Interviewer: The surface this binder covers is made mostly of loops, on a flavodoxin family protein from Bacillota. The binder is a helical miniprotein of 75 residues.

The target sequence is MKVAIRYYTKSKKGNTEKIAKHIENKINIEALDVTHPLEEVVDTLILVNAMYAANIDKEVKEFLKANKDNIKCVINVNSAASGASTYKTVKKTCDEYNIPISEKEFHTVASWIFLNKGRPNEEDFAKLDKFLEEVIK

The binder starts as PSQAELDALAYEASRAAFRIVMRMAAQASELNRDEIERRISRFEDEVEAVLERLMRAGDADGKRRLIREYRRRLQ

Predicted complex (target, then binder):
């Protein structure tokens, strides 16, 4: 199984990058931001993003469009101050480009200024680890 | 003021600021999206800087004034 990890965020707190690097350490696959194209076909793309204005950023959409022929399946992972999932928006984009996407997705709460201080915490990452064990063999 | 009070006021100011961000984001269209995102980024930087300064100073009254200002903007 070939797996890639790609992430994008405008957040200065770096919570999306922390999540991506946690996944990198858990499954031993380098996490890169979306400025790095997929150089080969992958069986699974773990896409790590953040909720931004009830939408995903155009950079995520452009990455999916440019790399669609190299993606057999997307697994969506996101954080948000509200705790909301980006799954529906990512799925809409994937459907537009005929990219298969797993219905199994993960999302969690993340800090924003003084909201949700300390999140994602160790318990949040433990839940992510259980999710990864389920979806990555 | 207690640390608990200072923390509670910082939380409330952040909550009000977050609502302002969501309102700005809701005004975004394809034509003005980059401008709206720049305004949001500037506002987030300003909020973080002000709240960090008020936390460091232990300034509960400053936080209360900031909360009132943000709530006024939301009306």
């Amino acid at each position: 199984m070939k797996v890639a990890i790609r992430y994008y965020t405008k957040s200065k707190k770096g919570n999306t990058e922390k999540i991506a690097k946690h996944i990198e350490n858990k499954i031993n696959i380098e996490a890169l931001d979306v400025t790095h194209p997929l150089e080969e076909v992958v069986d699974t793309l773990i896409l790590v993003n953040a909720m931004y204005a009830a939408n995903i950023d155009k950079e995520v959409k452009e990455f999916l469009k440019a790399n669609k022929d190299n993606i057999k399946c997307v697994i969506n992972v996101n954080s948000a101050a509200s705790g909301a999932s980006t799954y529906k928006t990512v799925k809409k984009t994937c459907d537009e480009y005929n990219i298969p996407i797993s219905e199994k997705e993960f999302h969690t709460v993340a800090s924003w200024i003084f909201l949700n201080k300390g999140r994602p915490n160790e318990e949040d990452f433990a839940k992510l680890d259980k999710f990864l064990e389920e979806v990555i063999k | 003021p207690s640390q608990a009070e200072l923390d509670a006021l910082a939380y409330e100011a952040s909550r009000a600021a977050f609502r302002i961000v969501m309102r700005m984001a809701a005004q975004a269209s394809e034509l003005n999206r980059d401008e709206i995102e720049r305004r949001i980024s500037r506002f987030e930087d300003e909020v973080e800087a002000v709240l960090e300064r008020l936390m460091r100073a232990g300034d509960a009254d400053g936080k209360r004034r900031l909360i009132r200002e943000y709530r006024r903007r939301l009306q």

How do they meet?

Designer: The binder's first and second helices lie against a hydrophobic loop of the target, formed by W112, I113, F114 and L115, with target lysines nearby. All structures and effects on binding here are computed estimates, untested by experiment. Each trial alters the binder and is compared with the current lead, which at first is the starting design.

Interviewer: The first trial is V21→I, in helix 1. What happens?

Designer: It ranks far worse. V21 rests against the target's W112, and with isoleucine there is no reliable model of the complex. Isoleucine is only one carbon larger, so the fit beside that indole ring may be tight.

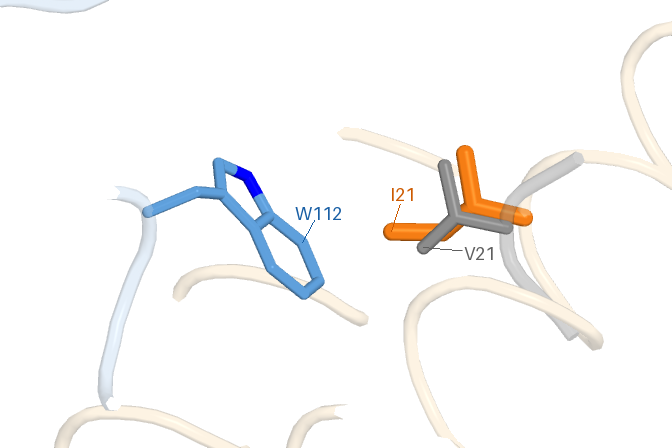
V21→I beside the target's W112, with the old side chain gray, the new one orange and the target blue. Here and below, any dashes link polar atoms that lie close in one sampled model; the text goes by what most predictions agree on, which may be fewer bonds.

Interviewer: What about S14→N together with R15→L, in the same helix?

Designer: Predicted binding is much weaker. S14 hydrogen-bonds to the backbone of the target's F114 and touches F114 and L115, while R15 only grazes L115. The variant finds no convincing placement. Asparagine may be too large for the serine's spot, but the two swaps cannot be judged separately.

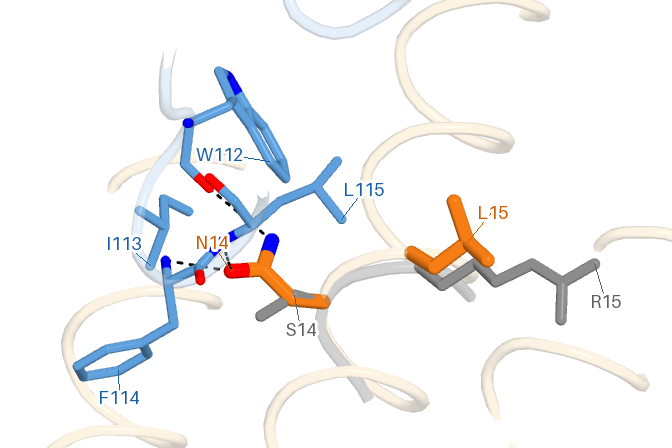
S14→N and R15→L with the target's W112, I113, F114 and L115.

Interviewer: And E48→W, in helix 2?

Designer: That is predicted to diminish binding sharply. E48 forms a salt bridge with the target's K13 and lies along I113. Tryptophan removes the charge and adds a bulky ring, and either could be why the binding pose becomes uncertain.

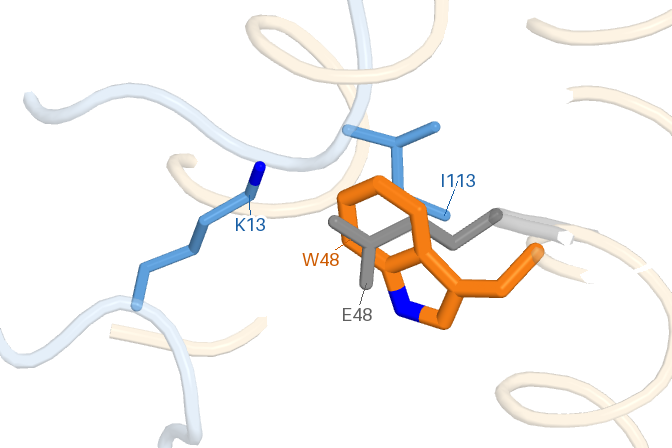
E48→W, laid onto the earlier design's pose, with the target's K13 and I113.

Interviewer: One helical turn back, how does E44→H fare?

Designer: It ranks better and becomes the current lead. The glutamate touches the target's W112 and hydrogen-bonds to it. Histidine gives up that bond but meets both W112 and I113. Elsewhere, the binder's R15 settles against the target's L115, and its D45 loses a salt bridge to the target's K12. A compact, mostly neutral ring probably suits this hydrophobic stretch better than a carboxylate does.

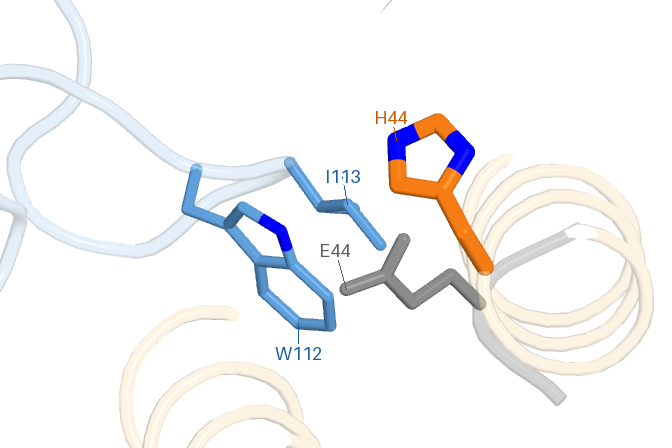
E44→H with the target's W112 and I113.

Interviewer: What does F18→L do in helix 1?

Designer: Predicted binding is far weaker. In the starting design, F18 spans the target's A81, W112 and L115. With leucine, no dependable pose emerges. Both side chains are hydrophobic, so what matters is probably the reach and flat face of the phenyl ring.

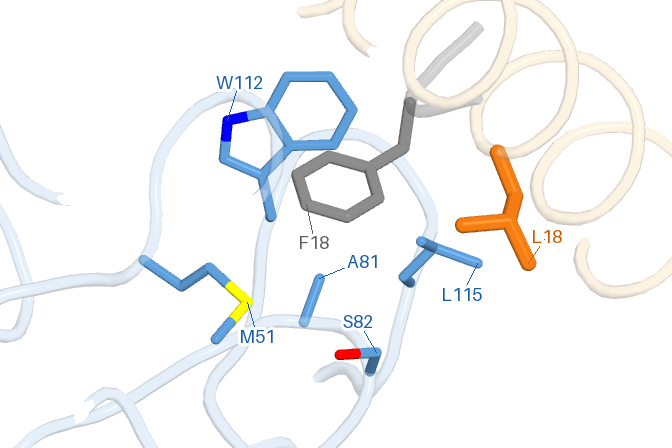
F18→L with the target's M51, A81, S82, W112 and L115.

Interviewer: Next is Y11→E, earlier in that helix.

Designer: This swap is predicted to boost binding, and it joins H44 in the current lead. Tyrosine and glutamate both lean on the target's L115, so the contacts leave the gain unexplained. The position evidently can do without an aromatic ring.

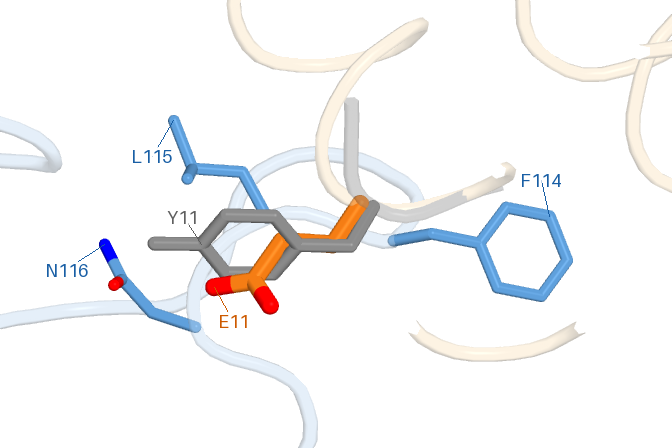
Y11→E with the target's F114, L115 and N116.

Interviewer: How about L51→F, in helix 2?

Designer: It ranks worse. L51 sits against the target's F114, and phenylalanine reaches I113 as well, as does the binder's S14 in this variant. However, the binder's E11 leaves the target's L115, its E52 leaves F114, and its E37 loses a salt bridge to the target's K10. The larger ring seems to gain local contact by shifting the rest of the interface.

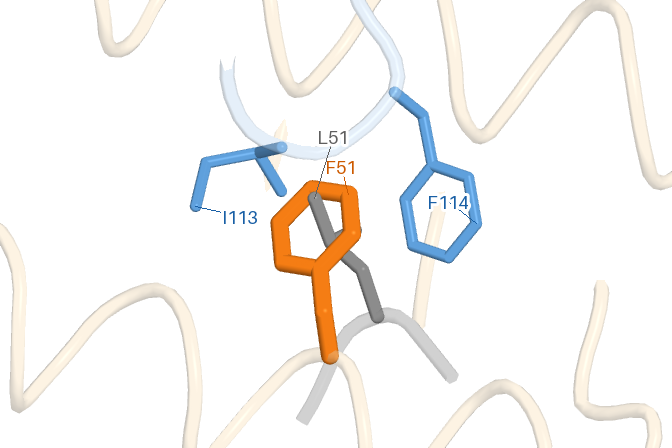
L51→F with the target's I113 and F114.

Interviewer: Suppose E11→Y restores the tyrosine, along with E48→Q.

Designer: Then predicted binding is much weaker. Tyrosine keeps the contact with the target's L115, but glutamine only brushes I113, where E48 fits closely. The reversal undoes an earlier gain, and losing the charge or fit at 48 may add to the cost. This trial cannot apportion the two.

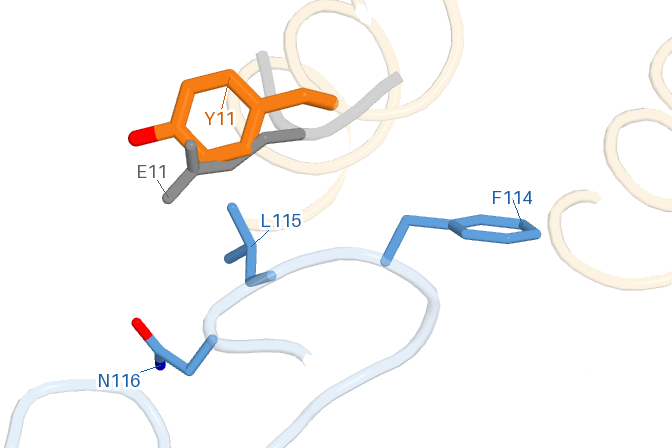
E11→Y with the target's F114, L115 and N116.

Interviewer: What comes of R15→Y, in helix 1?

Designer: It ranks about the same, so the current lead keeps arginine. Either side chain lies against the target's L115, and the binder's I40 picks up a contact with the target's Y52 to no clear benefit. An arginine's carbon chain and a tyrosine's ring may offer L115 similar cover.

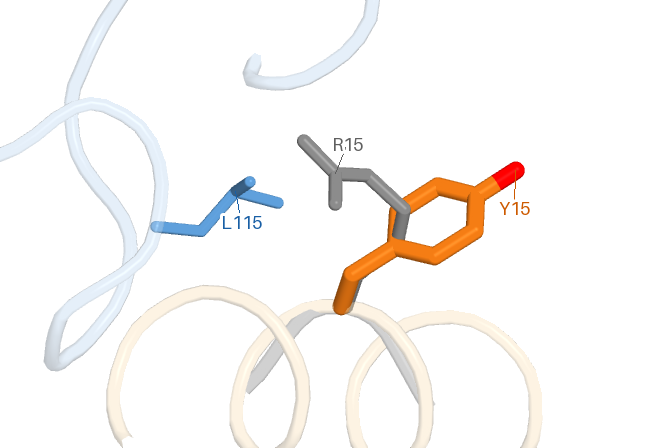
R15→Y with the target's L115.

Interviewer: And V47→I, in helix 2?

Designer: The design ranks far worse. Both residues touch the target's I113, so the contacts alone do not account for the drop. As at position 21, there may be no room for the extra carbon.

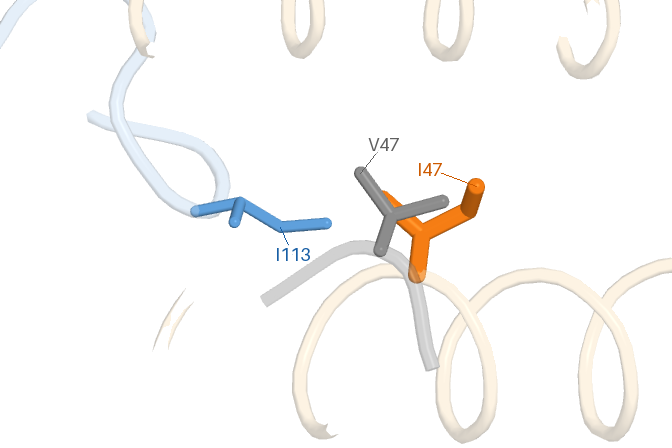
V47→I with the target's I113.

Interviewer: What happens with S14→A on its own?

Designer: It is predicted to diminish binding greatly. Alanine still nestles against the target's F114 and L115, but without a hydroxyl it loses the hydrogen bond to the F114 backbone. A new contact between the binder's F18 and the target's S82 does not compensate. That points to the bond itself: a backbone polar group covered by a binder generally needs a partner to replace water.

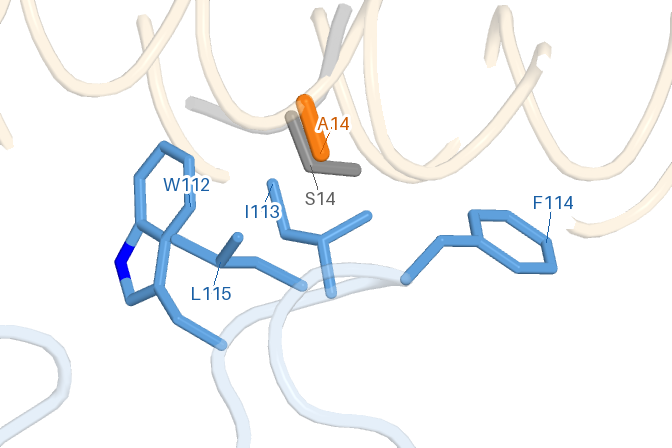
S14→A with the target's W112, I113, F114 and L115.

Interviewer: The next trial pairs R19→Q with M22→E, both in helix 1.

Designer: Predicted binding is stronger, and both swaps enter the current lead. Neither original residue has a lasting contact with the target. Q19 has none either, and E22 only skims the target's S82, but the binder's A25 now meets the target's Y52. The pair makes the binder more negative, which might suit the lysines around the site, or it may subtly reseat the helix. Neither swap can take the credit alone.

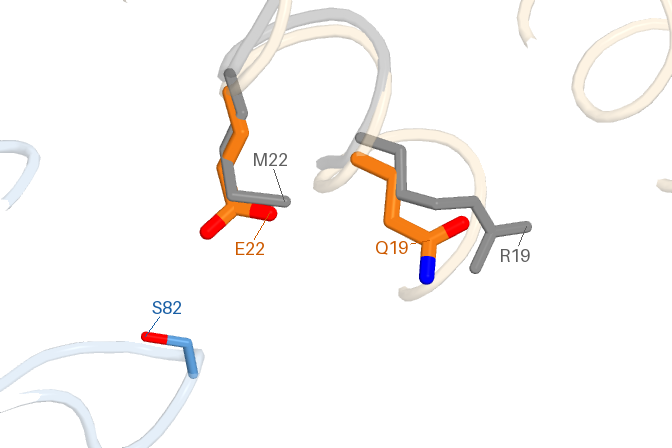
R19→Q and M22→E with the target's S82.

Interviewer: How does V50→F do, in helix 2?

Designer: It ranks far worse. Neither residue at 50 engages the target, yet the binder's V21 and A25 both lose contact with the target's Y52. A large ring here may disturb how the binder's helices fit together, with effects that carry to the interface.

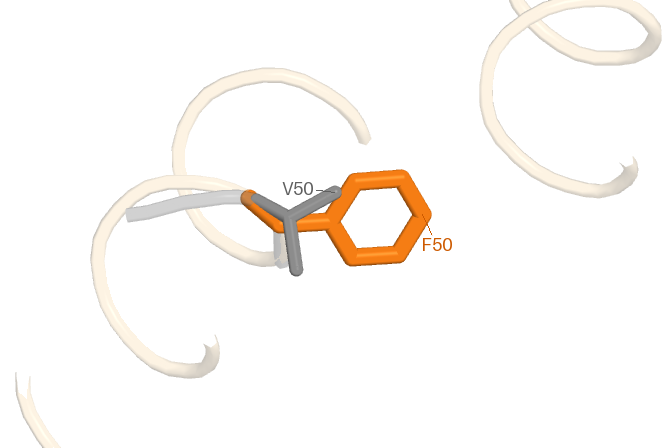
V50→F, with no target residue near enough to draw.

Interviewer: And if V50→F comes with I36→V, in the same helix?

Designer: Predicted binding is again far weaker. Both positions stay clear of the target before and after. V50→F alone is enough for a drop of this kind, and the shorter side chain at 36 does not rescue it.

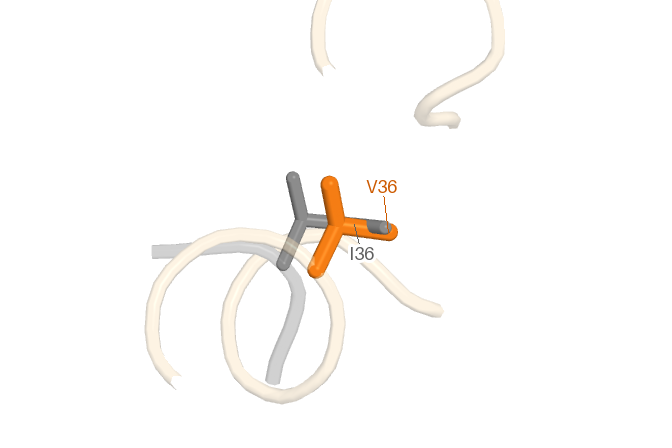
I36→V, with no target residue close enough to appear.

Interviewer: What about I36→V by itself?

Designer: The ranking is essentially unchanged, and the current lead keeps isoleucine. Position 36 remains away from the target. Elsewhere, the binder's A25 gains a backbone hydrogen bond to the target's N55, its D34 forms a salt bridge with the target's K58, and its I40 touches the target's Y52. Extra contacts need not mean stronger predicted binding. The result also supports V50→F as the cause of the preceding drop.

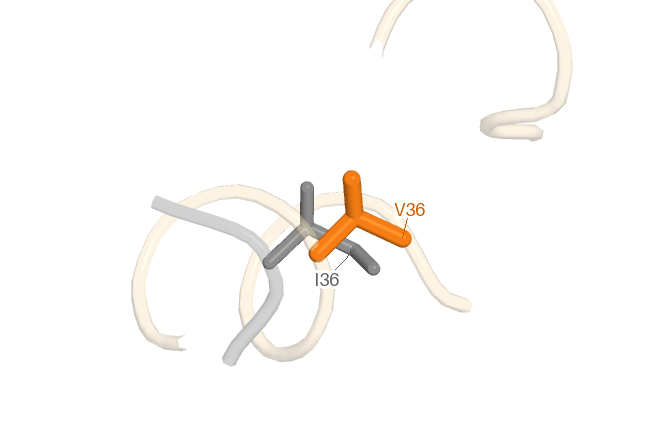
I36→V, with no target residue within drawing range.

Interviewer: Now V50→F is combined with K63→R, in helix 3.

Designer: That ranks far worse too. Neither position holds a contact with the target, with old or new side chains. Arginine preserves the positive charge at 63, and the phenylalanine remains the likely cause, although K63→R is not tested alone.

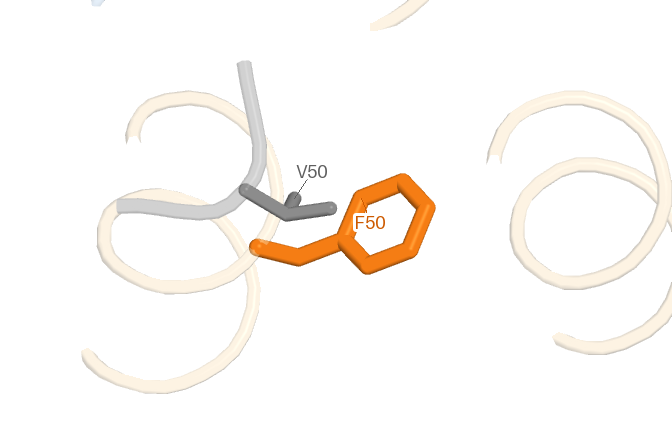
V50→F, with no target residue nearby to show.

Interviewer: What about R15→E in helix 1 with L51→M in helix 2?

Designer: The pair is predicted to diminish binding. E15 keeps the contact with the target's L115, and M51 extends from F114 to I113. Meanwhile the binder's F18, V21 and A25 all lose the target's Y52, with A25 moving to the target's A53. This resembles L51→F, where reaching I113 comes with losses elsewhere, but the charge reversal at 15 could also be responsible.

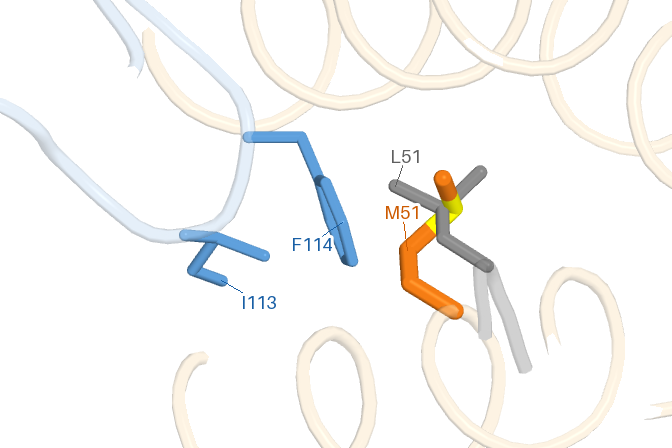
L51→M with the target's I113 and F114.

Interviewer: How does L54→I turn out, in helix 2?

Designer: Predicted binding is much weaker, although neither side chain has a stable contact with the target. The binder's V21 and A25 come off the target's Y52, A25 shifts to the target's A53, and the binder's E37 loses its close fit against the target's K10. Isoleucine branches nearer the backbone than leucine, so it may alter the binder's internal packing.

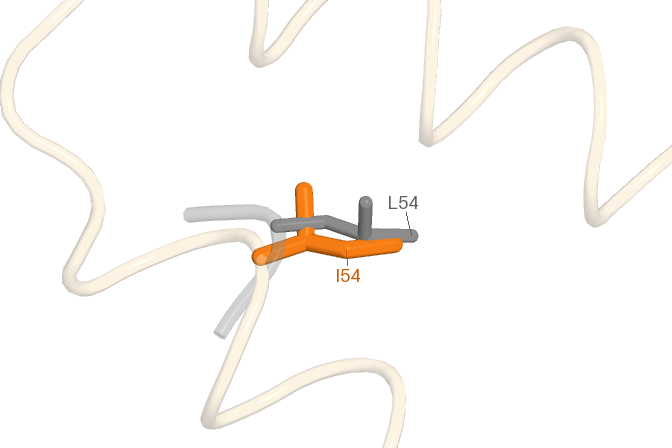
L54→I, with no target residue near enough to draw.

Interviewer: And A25→V in helix 1 together with L51→F?

Designer: They rank far worse. Valine contacts the target's A53 and A54 in place of Y52, which the binder's F18 and V21 also lose. As before, F51 and S14 reach the target's I113 while the binder's E52 leaves F114. L51→F is already unfavorable alone, and valine may add to the cost by displacing helix 1 from Y52, but its share is uncertain.

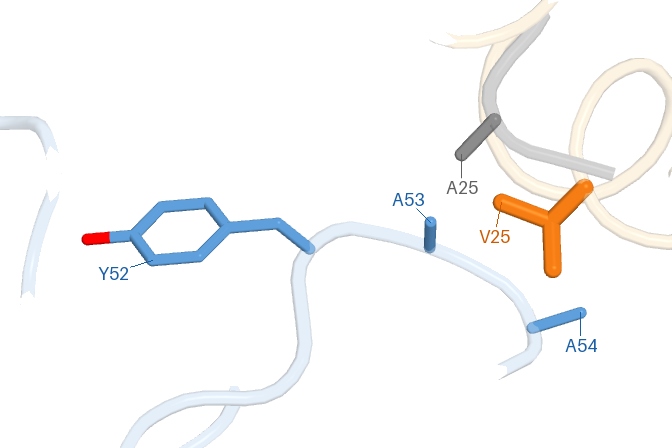
A25→V with the target's Y52, A53 and A54.

Interviewer: That ends the trials. Which design is best overall?

Designer: The one carrying Y11→E, R19→Q, M22→E and E44→H. It ranks far better than the start, and its interface is predicted with confidence.

Its sequence is PSQAELDALAEEASRAAFQIVERMAAQASELNRDEIERRISRFHDEVEAVLERLMRAGDADGKRRLIREYRRRLQ

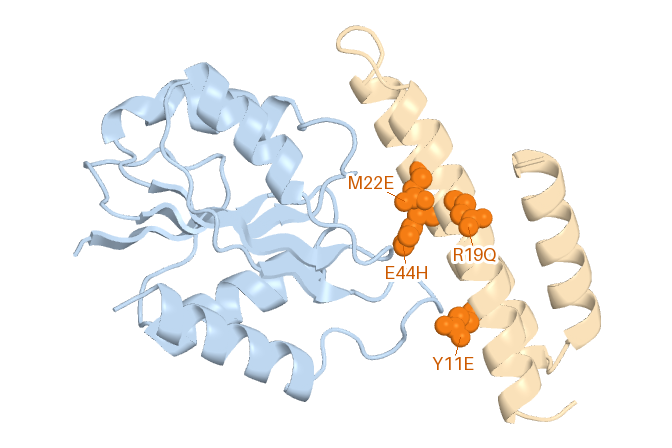
The whole final complex, with the target pale blue, the binder pale orange and the side chains that differ from the start as orange spheres.

Interviewer: So what does this target want from a binder?

Designer: The predictions favor a close fit around the target's loop from W112 to L115. In helix 1, they favor serine at 14 for its hydrogen bond to the F114 backbone, phenylalanine at 18 and valine at 21 against the target's W112 and Y52, and a small alanine at 25 beside Y52. In helix 2, they favor histidine at 44 against W112 and I113, valine at 47 and glutamate at 48 along I113, and leucine at 51 against F114.

The binder's A10, E52 and M55 also surround F114, and its A17 touches W112. Its R33 and E37 form salt bridges with the target's D57 and K10 respectively, though E37 also sits near the like charge of D57. None of these positions is varied here. There appears to be more freedom at the edge, where glutamate is preferred to tyrosine at 11, arginine or tyrosine serves at 15, and Q19 with E22 is favored as a pair.

The predictions argue against enlarging the side chains at 21, 47, 48 or 51, shrinking the ring at 18, or removing the hydroxyl at 14. They also favor keeping V50 and L54, which do not contact the target but probably hold the binder's helices in the shape this surface needs.